The target is a DUF1844 domain-containing protein from Verrucomicrobiota, possibly a single domain of it.

Target sequence: MPSADPRFNDFVLLQAQNAGLFLGQLPNPATGERSVNLRAARSVIDSLEMLEAKTAGNLTEIEQKLLGTALANLRPLYEKASHD

Starting nanobody, numbered sequentially: QVQLVESGGGLVQTGGSLRLSCAASGRTFSTYSMGWFRQAPGKEREFVSSITAFLSFTFYANSVKGRFTISRDNAKNTVYLQMNSLKAEDTAVYYCAAALLGRLRLEEPETYDYWGQGTQVTVSS

Folding the sequences together gives this model.
């Protein structure tokens, strides 16, 4: 039975937040402005997909749901941003 | 800076429900992760629940899981705590807190940058 590691959740949340910034879904907190950097967003999504594959079968239910939900939300946001 | 104002506390019977609200000032509410903490007399402030800025991931202390629900409404700059099946041990002052974007470990009170003044919840039998 896999044991929880709070550093895993911290990492996923940080990466999701970075992707949110790169996809214009969060304003830059210092300036209040939004911007899009598709290359950086793609890189974050690729990294999370790699992490999902490498950790398959070794995550708690909470860890698995967090990572899966992050990716399920980021992919359509990336697709939308790539067509604008 | 952000100011946080809690409301919705009061006296309620065991098994009852209350909904707490926390209104936040400021234009960047959508960038804050939000938390609820509580402190009973003579005890340390303890984590109740948190909700992240992006994608609204929710976390709960084991003692409230299944009974409490955190939610947020970015259009109203407000975070909520729906408290059901209240018990005497839920009696406390409840505090709303906000963490700047990038803060981690949202169950830790030291993570939070801004705090409300608290609202009293009293659960009587």
């Amino acid at each position: 039975m896999p044991s929880a590691d709070p550093r895993f959740n911290d990492f996923v949340l940080l990466q999701a937040q970075n992707a949110g910034l790169f996809l214009g879904q969060l304003p830059n907190p210092a300036t209040g402005e939004r911007s899009v950097n598709l290359r950086a967003a793609r890189s974050v999504i690729d990294s999370l997909e790699m992490l999902e594959a490498k950790t398959a079968g070794n995550l708690t239910e909470i860890e698995q749901k967090l990572l899966g939900t992050a990716l399920a939300n980021l992919r359509p946001l990336y697709e939308k941003a790539s067509h604008d | 800076q952000v100011q946080l104002v809690e409301s919705g506390g009061g006296l309620v019977q065991t098994g009852g429900s209350l909904r707490l609200s926390c209104a936040a000032s400021g234009r960047t509410f959508s960038t804050y992760s939000m938390g609820w903490f509580r402190q009973a007399p003579g005890k340390e402030r303890e984590f109740v629940s948190s909700i992240t800025a992006f994608l609204s991931f929710t976390f709960y202390a084991n003692s409230v899981k299944g009974r409490f629900t955190i939610s947020r409404d970015n259009a109203k700059n407000t975070v909520y705590l729906q408290m059901n099946s209240l018990k005497a041990e839920d009696t406390a002052v409840y505090y709303c807190a906000a963490a700047l974007l990038g803060r981690l470990r949202l169950e830790e009170p030291e993570t939070y940058d801004y705090w409300g003044q608290g609202t009293q919840v009293t659960v009587s039998s």

All structures and binding outcomes here are computed predictions, and none comes from a laboratory measurement.

## Trial 1: CDR2

In the binder's CDR2, Phe54 contacts target Ala16, Gln17, Gly20, Gln25, Leu26 and Leu74; Leu55 touches target Asn73; and Phe57 lies against target Leu13, Leu66, Thr69 and Ala70. What does p.Phe54Val + p.Leu55Gln + p.Phe57Leu do?

Result: Predicted binding is greatly reduced, and no reliable pose emerges. Losing so much hydrophobic surface is a likely cause, though no single substitution can be blamed. The starting design remains the template, the best so far, on which the next trial builds.

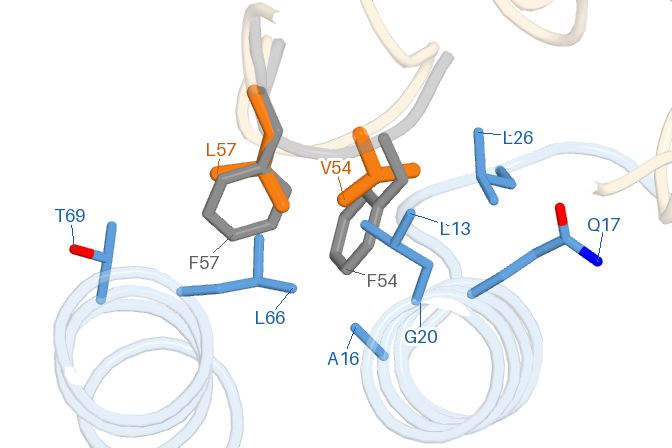
Substitutions p.Phe54Val and p.Phe57Leu, overlaid on the earlier pose near target Leu13, Leu26 and Leu66, with old side chains gray, new ones orange and target residues blue. These views use one predicted model apiece and draw its polar contacts as dashes; the text goes by what most predictions agree on, which may be fewer bonds.

## Trial 2: Position 54

The binder's Phe54 sits where target helix residues, including Ala16 and Leu74, meet the loop carrying Leu26. How does p.Phe54Met fare?

Result: Predicted binding is essentially unchanged, so the template stays. Methionine keeps the contacts except Leu74, suggesting that a long, flexible hydrophobic chain can stand in for the ring.

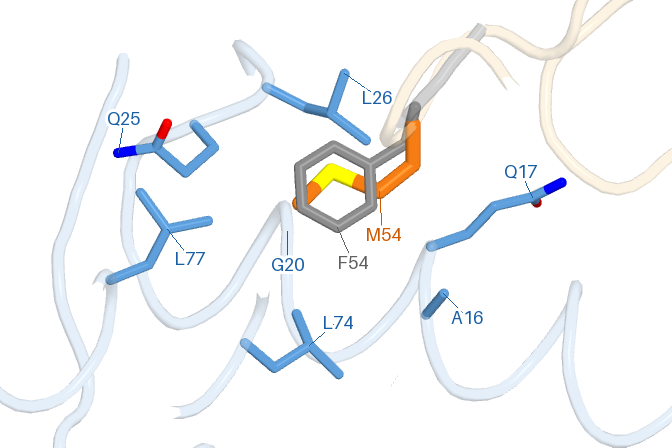
Substitution p.Phe54Met among target Ala16, Gly20, Leu26 and Leu74.

## Trial 3: Position 105

Arg105, in the binder's CDR3, forms a salt bridge with target Asp10. What follows from p.Arg105Lys?

Result: There is no clear predicted gain or loss. Lysine preserves the bridge, and binder Phe54 picks up target Leu77. Either positive side chain appears to serve, and the template keeps arginine.

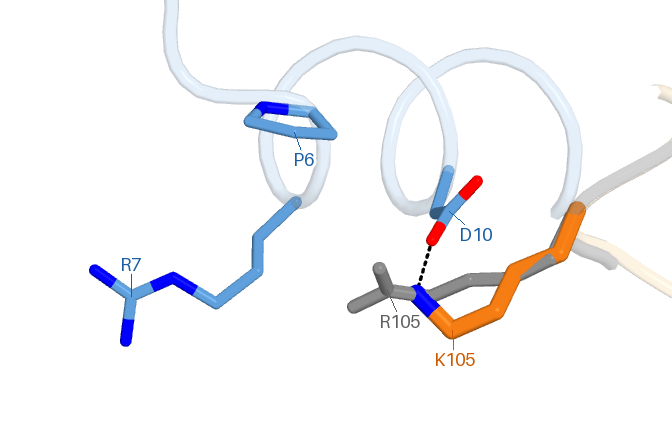
Substitution p.Arg105Lys beside target Pro6, Arg7 and Asp10.

## Trial 4: Position 57

The binder's Phe57 covers a largely nonpolar helical patch of target Leu13, Leu66, Thr69 and Ala70. What is the effect of p.Phe57Trp?

Result: Predicted binding is improved, and this becomes the template. Tryptophan trades target Thr69 for Val12, and its broader ring may cover the patch more fully. Elsewhere, the binder's Ala53 backbone hydrogen-bonds to target Gln17 and Phe54 reaches target Leu77, while Phe59 leaves target Leu13.

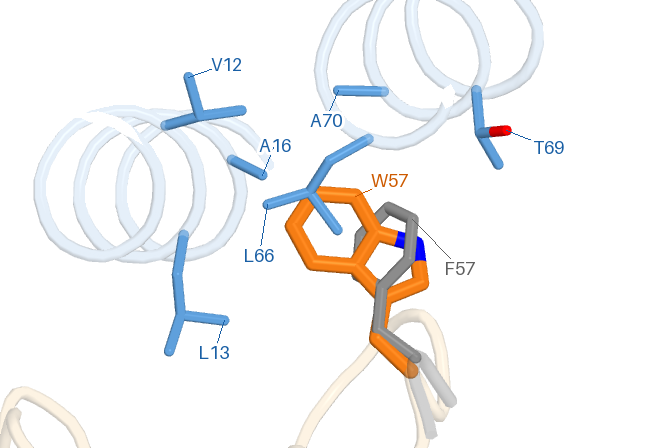
Substitution p.Phe57Trp against target Val12, Leu13, Leu66 and Ala70.

## Trial 5: Position 30

Ser30, in the binder's CDR1, only grazes target Leu26 and Pro27. What happens with p.Ser30Glu?

Result: The substitution brings a predicted gain and joins the template. Glutamate rests against Pro27 and forms a salt bridge with target Arg34. Its length and negative charge probably let it use a loop that serine could hardly reach.

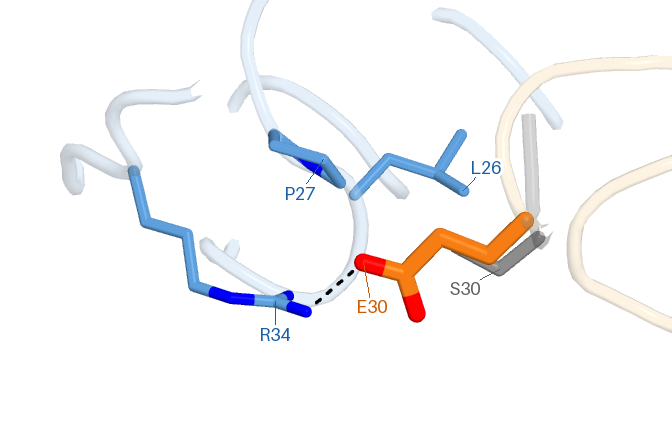
Substitution p.Ser30Glu near target Leu26, Pro27 and Arg34.

## Trial 6: Position 53

The backbone of binder Ala53 hydrogen-bonds to target Gln17. How does p.Ala53Pro compare?

Result: Predicted binding holds about level, and alanine stays. Proline, which has no backbone NH, loses the bond but leans against Gln17. The binder's Gly102 backbone now bonds to Gln17 and Trp57 adds target Ala16, which may compensate.

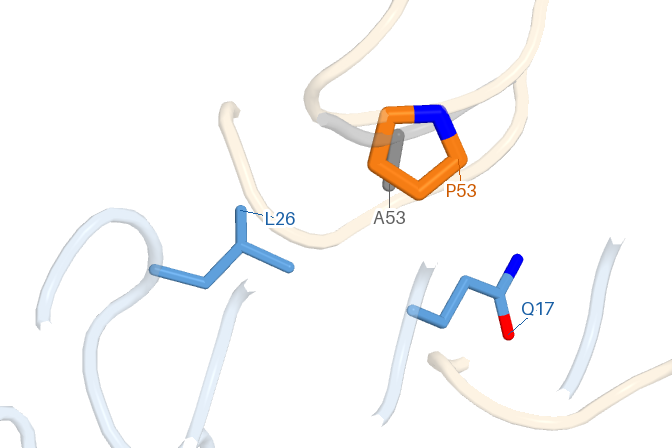
Substitution p.Ala53Pro beside target Gln17 and Leu26.

## Trial 7: Position 54

In this template, binder Phe54 touches target Ala16, Gly20, Gln25, Leu26, Leu74 and Leu77. What does p.Phe54Thr do?

Result: A large predicted loss follows, so phenylalanine stays. Threonine reaches only target Ala16 and Gln17, and the binder also loses Ala53's bond to Gln17 and Leu101's contact with Leu26. This short, polar side chain probably leaves empty the space that phenylalanine or methionine fills.

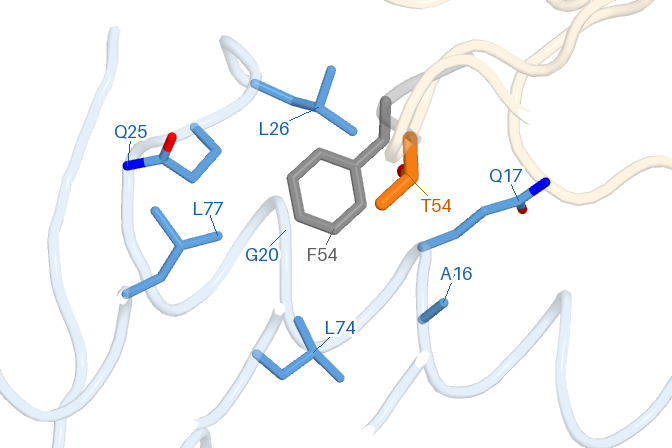
Substitution p.Phe54Thr among target Ala16, Gln17, Leu26 and Leu74.

## Trial 8: Position 57

The binder's Trp57 spans target Val12, Leu13, Leu66 and Ala70. What comes of p.Trp57Leu?

Result: Predicted binding is sharply reduced, and the template stands. Leucine touches only target Leu66 and Thr69. Binder Leu55 and Phe59 find new contacts, but others around CDR1, CDR2 and CDR3 disappear. Hydrophobicity alone seems insufficient here: an aromatic ring can stretch across to Leu13, whereas leucine falls short.

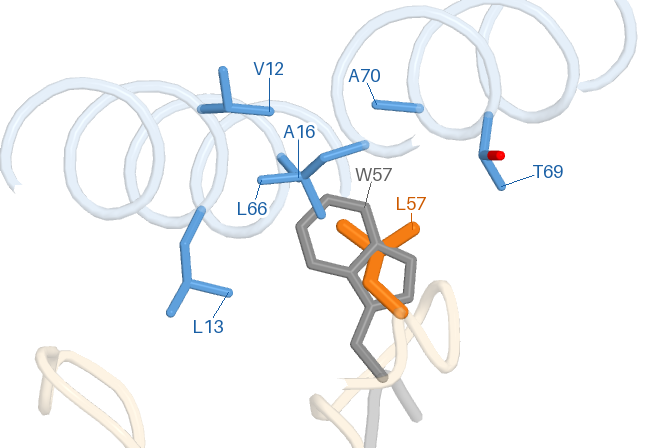
Substitution p.Trp57Leu facing target Val12, Leu13, Leu66 and Thr69.

## Trial 9: Position 101

Leu101, in the binder's CDR3, nestles against target Gln17, Leu21, Leu26 and Pro29. How does p.Leu101Trp fare?

Result: Predicted binding is reduced, so leucine is kept. Tryptophan touches the same residues, while binder Leu100 replaces Thr31 against target Pro29 and Gly102 bonds to target Gln17. The contacts do not explain the loss, though the bulkier ring may fit less comfortably.

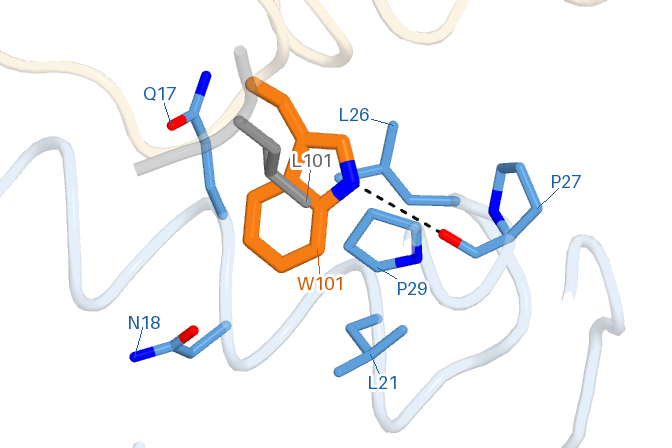
Substitution p.Leu101Trp near target Gln17, Leu21, Leu26 and Pro29.

## Trial 10: Position 54

The surroundings of binder Phe54 include target Leu26, Leu74 and Leu77. What is the effect of p.Phe54Asp?

Result: The predicted loss is large, with no dependable pose, and the template is retained. Aspartate is short and charged, so it would probably fill this hydrophobic site poorly and pay heavily for shedding water.

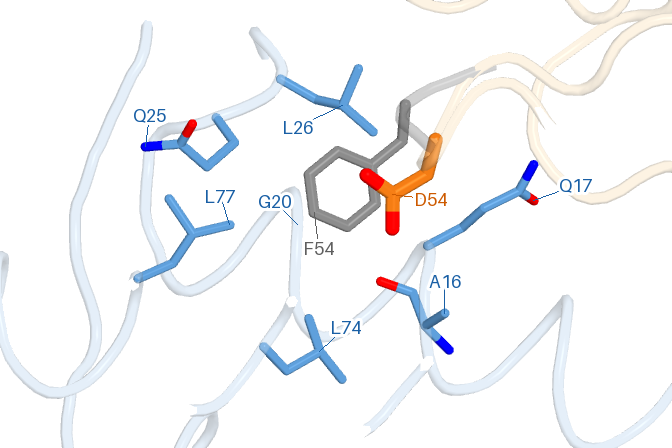
Substitution p.Phe54Asp, overlaid on the earlier pose among target Ala16, Leu26, Leu74 and Leu77.

## Trial 11: CDR2 and CDR3

Binder Ser56 and Arg103 have no persistent target contact, while Leu101 meets target Gln17, Leu21, Leu26 and Pro29. What happens with p.Ser56Gly + p.Leu101Phe + p.Arg103Asn?

Result: Predicted binding is reduced, and none is carried forward. Phe101 keeps leucine's partners, and Gly56 and Asn103 make no lasting contact. Neighboring contacts shift as they do with Trp101, hinting at a similar problem of fit, but the other substitutions could contribute.

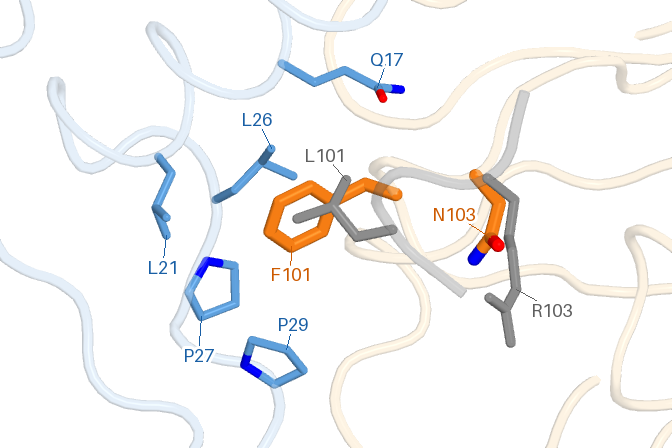
Substitutions p.Leu101Phe and p.Arg103Asn, shown with target Gln17, Leu21, Leu26 and Pro29.

## Trial 12: Position 102

The binder's Gly102 lightly brushes target Leu14 and Gln17. What follows from p.Gly102Val?

Result: Predicted binding is much reduced, so glycine stays. Valine gains contact with Leu14, but binder Ala53 loses its bond to Gln17. A branched side chain may crowd the target helix or restrict a backbone shape that glycine permits.

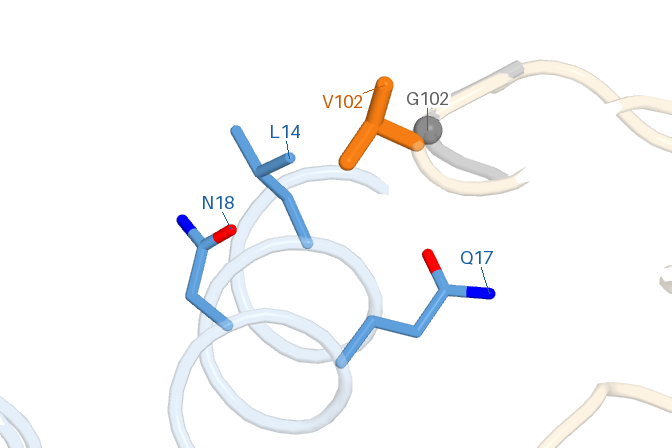
Substitution p.Gly102Val beside target Leu14, Gln17 and Asn18.

## Trial 13: CDR1 and CDR2

Binder Thr28 skims the target loop around Pro27 and Pro29, Ala53 bonds to target Gln17, and Trp57 covers target Val12, Leu13, Leu66 and Ala70. What does p.Thr28Leu + p.Ala53Pro + p.Trp57Phe do?

Result: The combination yields a predicted gain, and all three enter the template. Leu28 settles on both prolines, Pro53 leans on Gln17, and Phe57 resumes its original contacts. Binder Gly102 bonds to Gln17, Phe59 returns to Leu13 and Arg105 adds packing against target Asp10, while Thr31 leaves Pro29.

Earlier, Pro53 was neutral and Phe57 trailed tryptophan, making Leu28's nonpolar contact a plausible contributor. It is not tested alone, however, and the substitutions may cooperate.

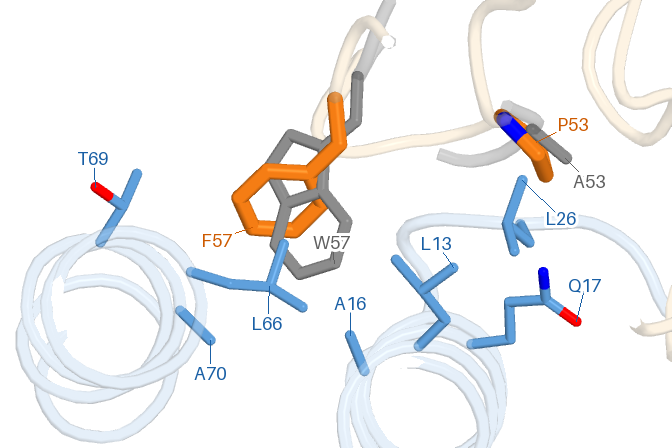
Substitutions p.Trp57Phe and p.Ala53Pro near target Leu13, Gln17, Leu66 and Ala70.

## Trial 14: CDR1 and CDR2

Binder Leu28 rests on target Pro27 and Pro29, Phe54 fills the site beside target Leu26 and Leu74, and Phe57 bridges target Leu13 and Leu66. How does p.Leu28Lys + p.Phe54Tyr + p.Phe57Leu compare?

Result: There is a large predicted loss, and the template stands. Lys28 leaves the prolines and only grazes target Gly32. Tyr54 hydrogen-bonds to the backbone of target Ala16 and Gly20 but gives up Leu74, and Leu57 again misses Leu13. Leu57 is a likely contributor given trial 8, so tyrosine's own effect remains unknown.

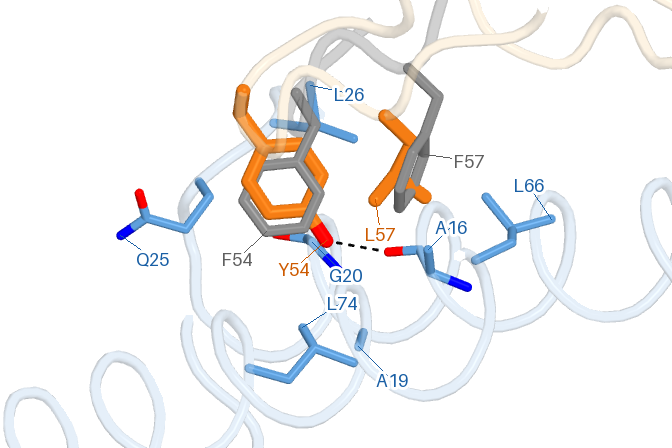
Substitutions p.Phe54Tyr and p.Phe57Leu near target Ala16, Gly20, Leu66 and Leu74.

## Trial 15: CDR2 and CDR3

Binder Thr52 touches target Leu13, Leu101 meets target Gln17, Leu21, Leu26 and Pro29, and Leu104 lies against target Asp10. What comes of p.Thr52Pro + p.Leu101Phe + p.Leu104Tyr?

Result: Predicted binding is reduced, leaving the template as it is. Pro52 keeps Leu13 and Tyr104 adds target Leu14, but Phe101 loses Leu26. Binder Phe57 also slips off target Leu13 and Ala70, and Gly102 loses its bond to Gln17. The loops may be sitting differently, though the cause cannot be isolated.

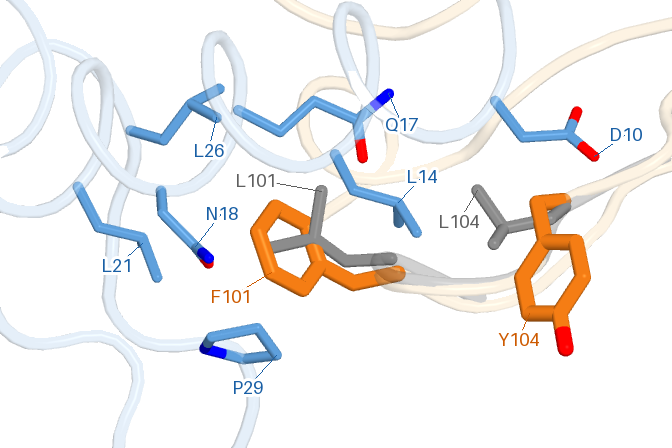
Substitutions p.Leu101Phe and p.Leu104Tyr near target Asp10, Leu14, Leu21 and Leu26.

## Trial 16: Position 104

The binder's Leu104 contacts target Asp10. What is the effect of p.Leu104Ile?

Result: Predicted binding is much the same, and leucine remains. Isoleucine makes the same contact, suggesting that the exact branching matters little here.

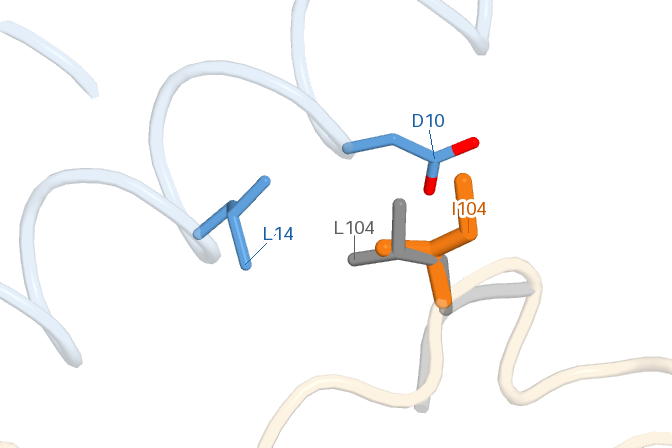
Substitution p.Leu104Ile beside target Asp10 and Leu14.

## Trial 17: Across the CDRs

Binder Glu30 pairs with target Arg34 and touches Pro27, Phe57 covers target Leu13, Leu66, Thr69 and Ala70, and Leu104 meets target Asp10. What happens with p.Glu30Tyr + p.Phe57Tyr + p.Leu104Asn?

Result: Predicted binding is greatly reduced, and the template is kept. Tyr30 retains Pro27 but loses the salt bridge. Tyr57 hydrogen-bonds to the backbone of Leu66 and Ala70, and Asn104 still touches Asp10. The missing charge pair and a hydroxyl in a nonpolar patch could both be costly, but their effects are not separated.

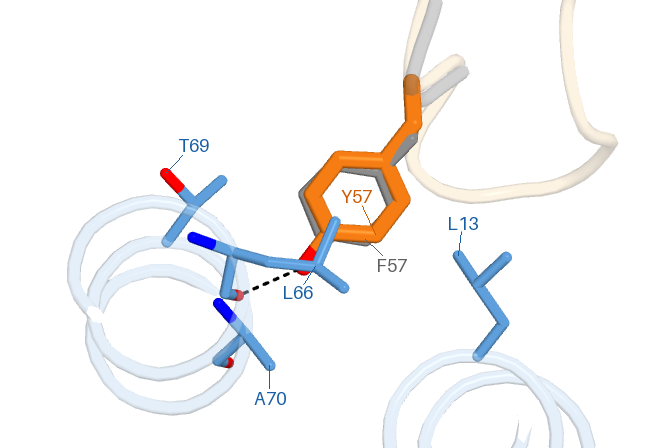
Substitution p.Phe57Tyr against target Leu13, Leu66, Thr69 and Ala70.

## What does this target want from a binder?

The best design overall comes from trial 13 and differs from the start by p.Thr28Leu + p.Ser30Glu + p.Ala53Pro. Its predicted binding is greatly improved, and its interface is modelled with confidence.

Final sequence: QVQLVESGGGLVQTGGSLRLSCAASGRLFETYSMGWFRQAPGKEREFVSSITPFLSFTFYANSVKGRFTISRDNAKNTVYLQMNSLKAEDTAVYYCAAALLGRLRLEEPETYDYWGQGTQVTVSS

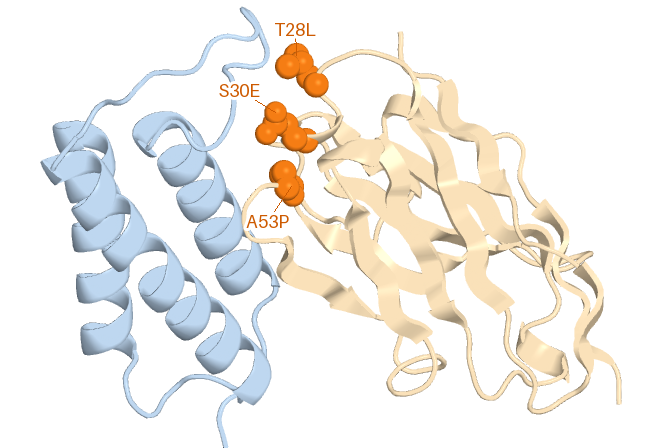
The final complex, with the target pale blue, the binder pale orange and side chains that differ from the start as orange spheres.

The predictions favor a hydrophobic core in CDR2. Binder position 54 wants a large nonpolar side chain, phenylalanine or methionine, beside target Ala16, Gly20 and Leu26. Position 57 wants phenylalanine or tryptophan across target Leu13, Leu66 and Ala70.

In CDR3, they favor leucine at 101 against target Leu21 and Leu26, and glycine at 102 beside target Gln17. Leucine or isoleucine serves at 104, and arginine or lysine at 105 pairs with target Asp10. In CDR1, they favor glutamate at 30 facing target Arg34. Leu28 on the target's loop prolines and Pro53 on Gln17 are favored only as part of a combination.

The predictions argue against short polar or charged residues at 54, leucine at 57, tryptophan and possibly phenylalanine at 101, and valine at 102.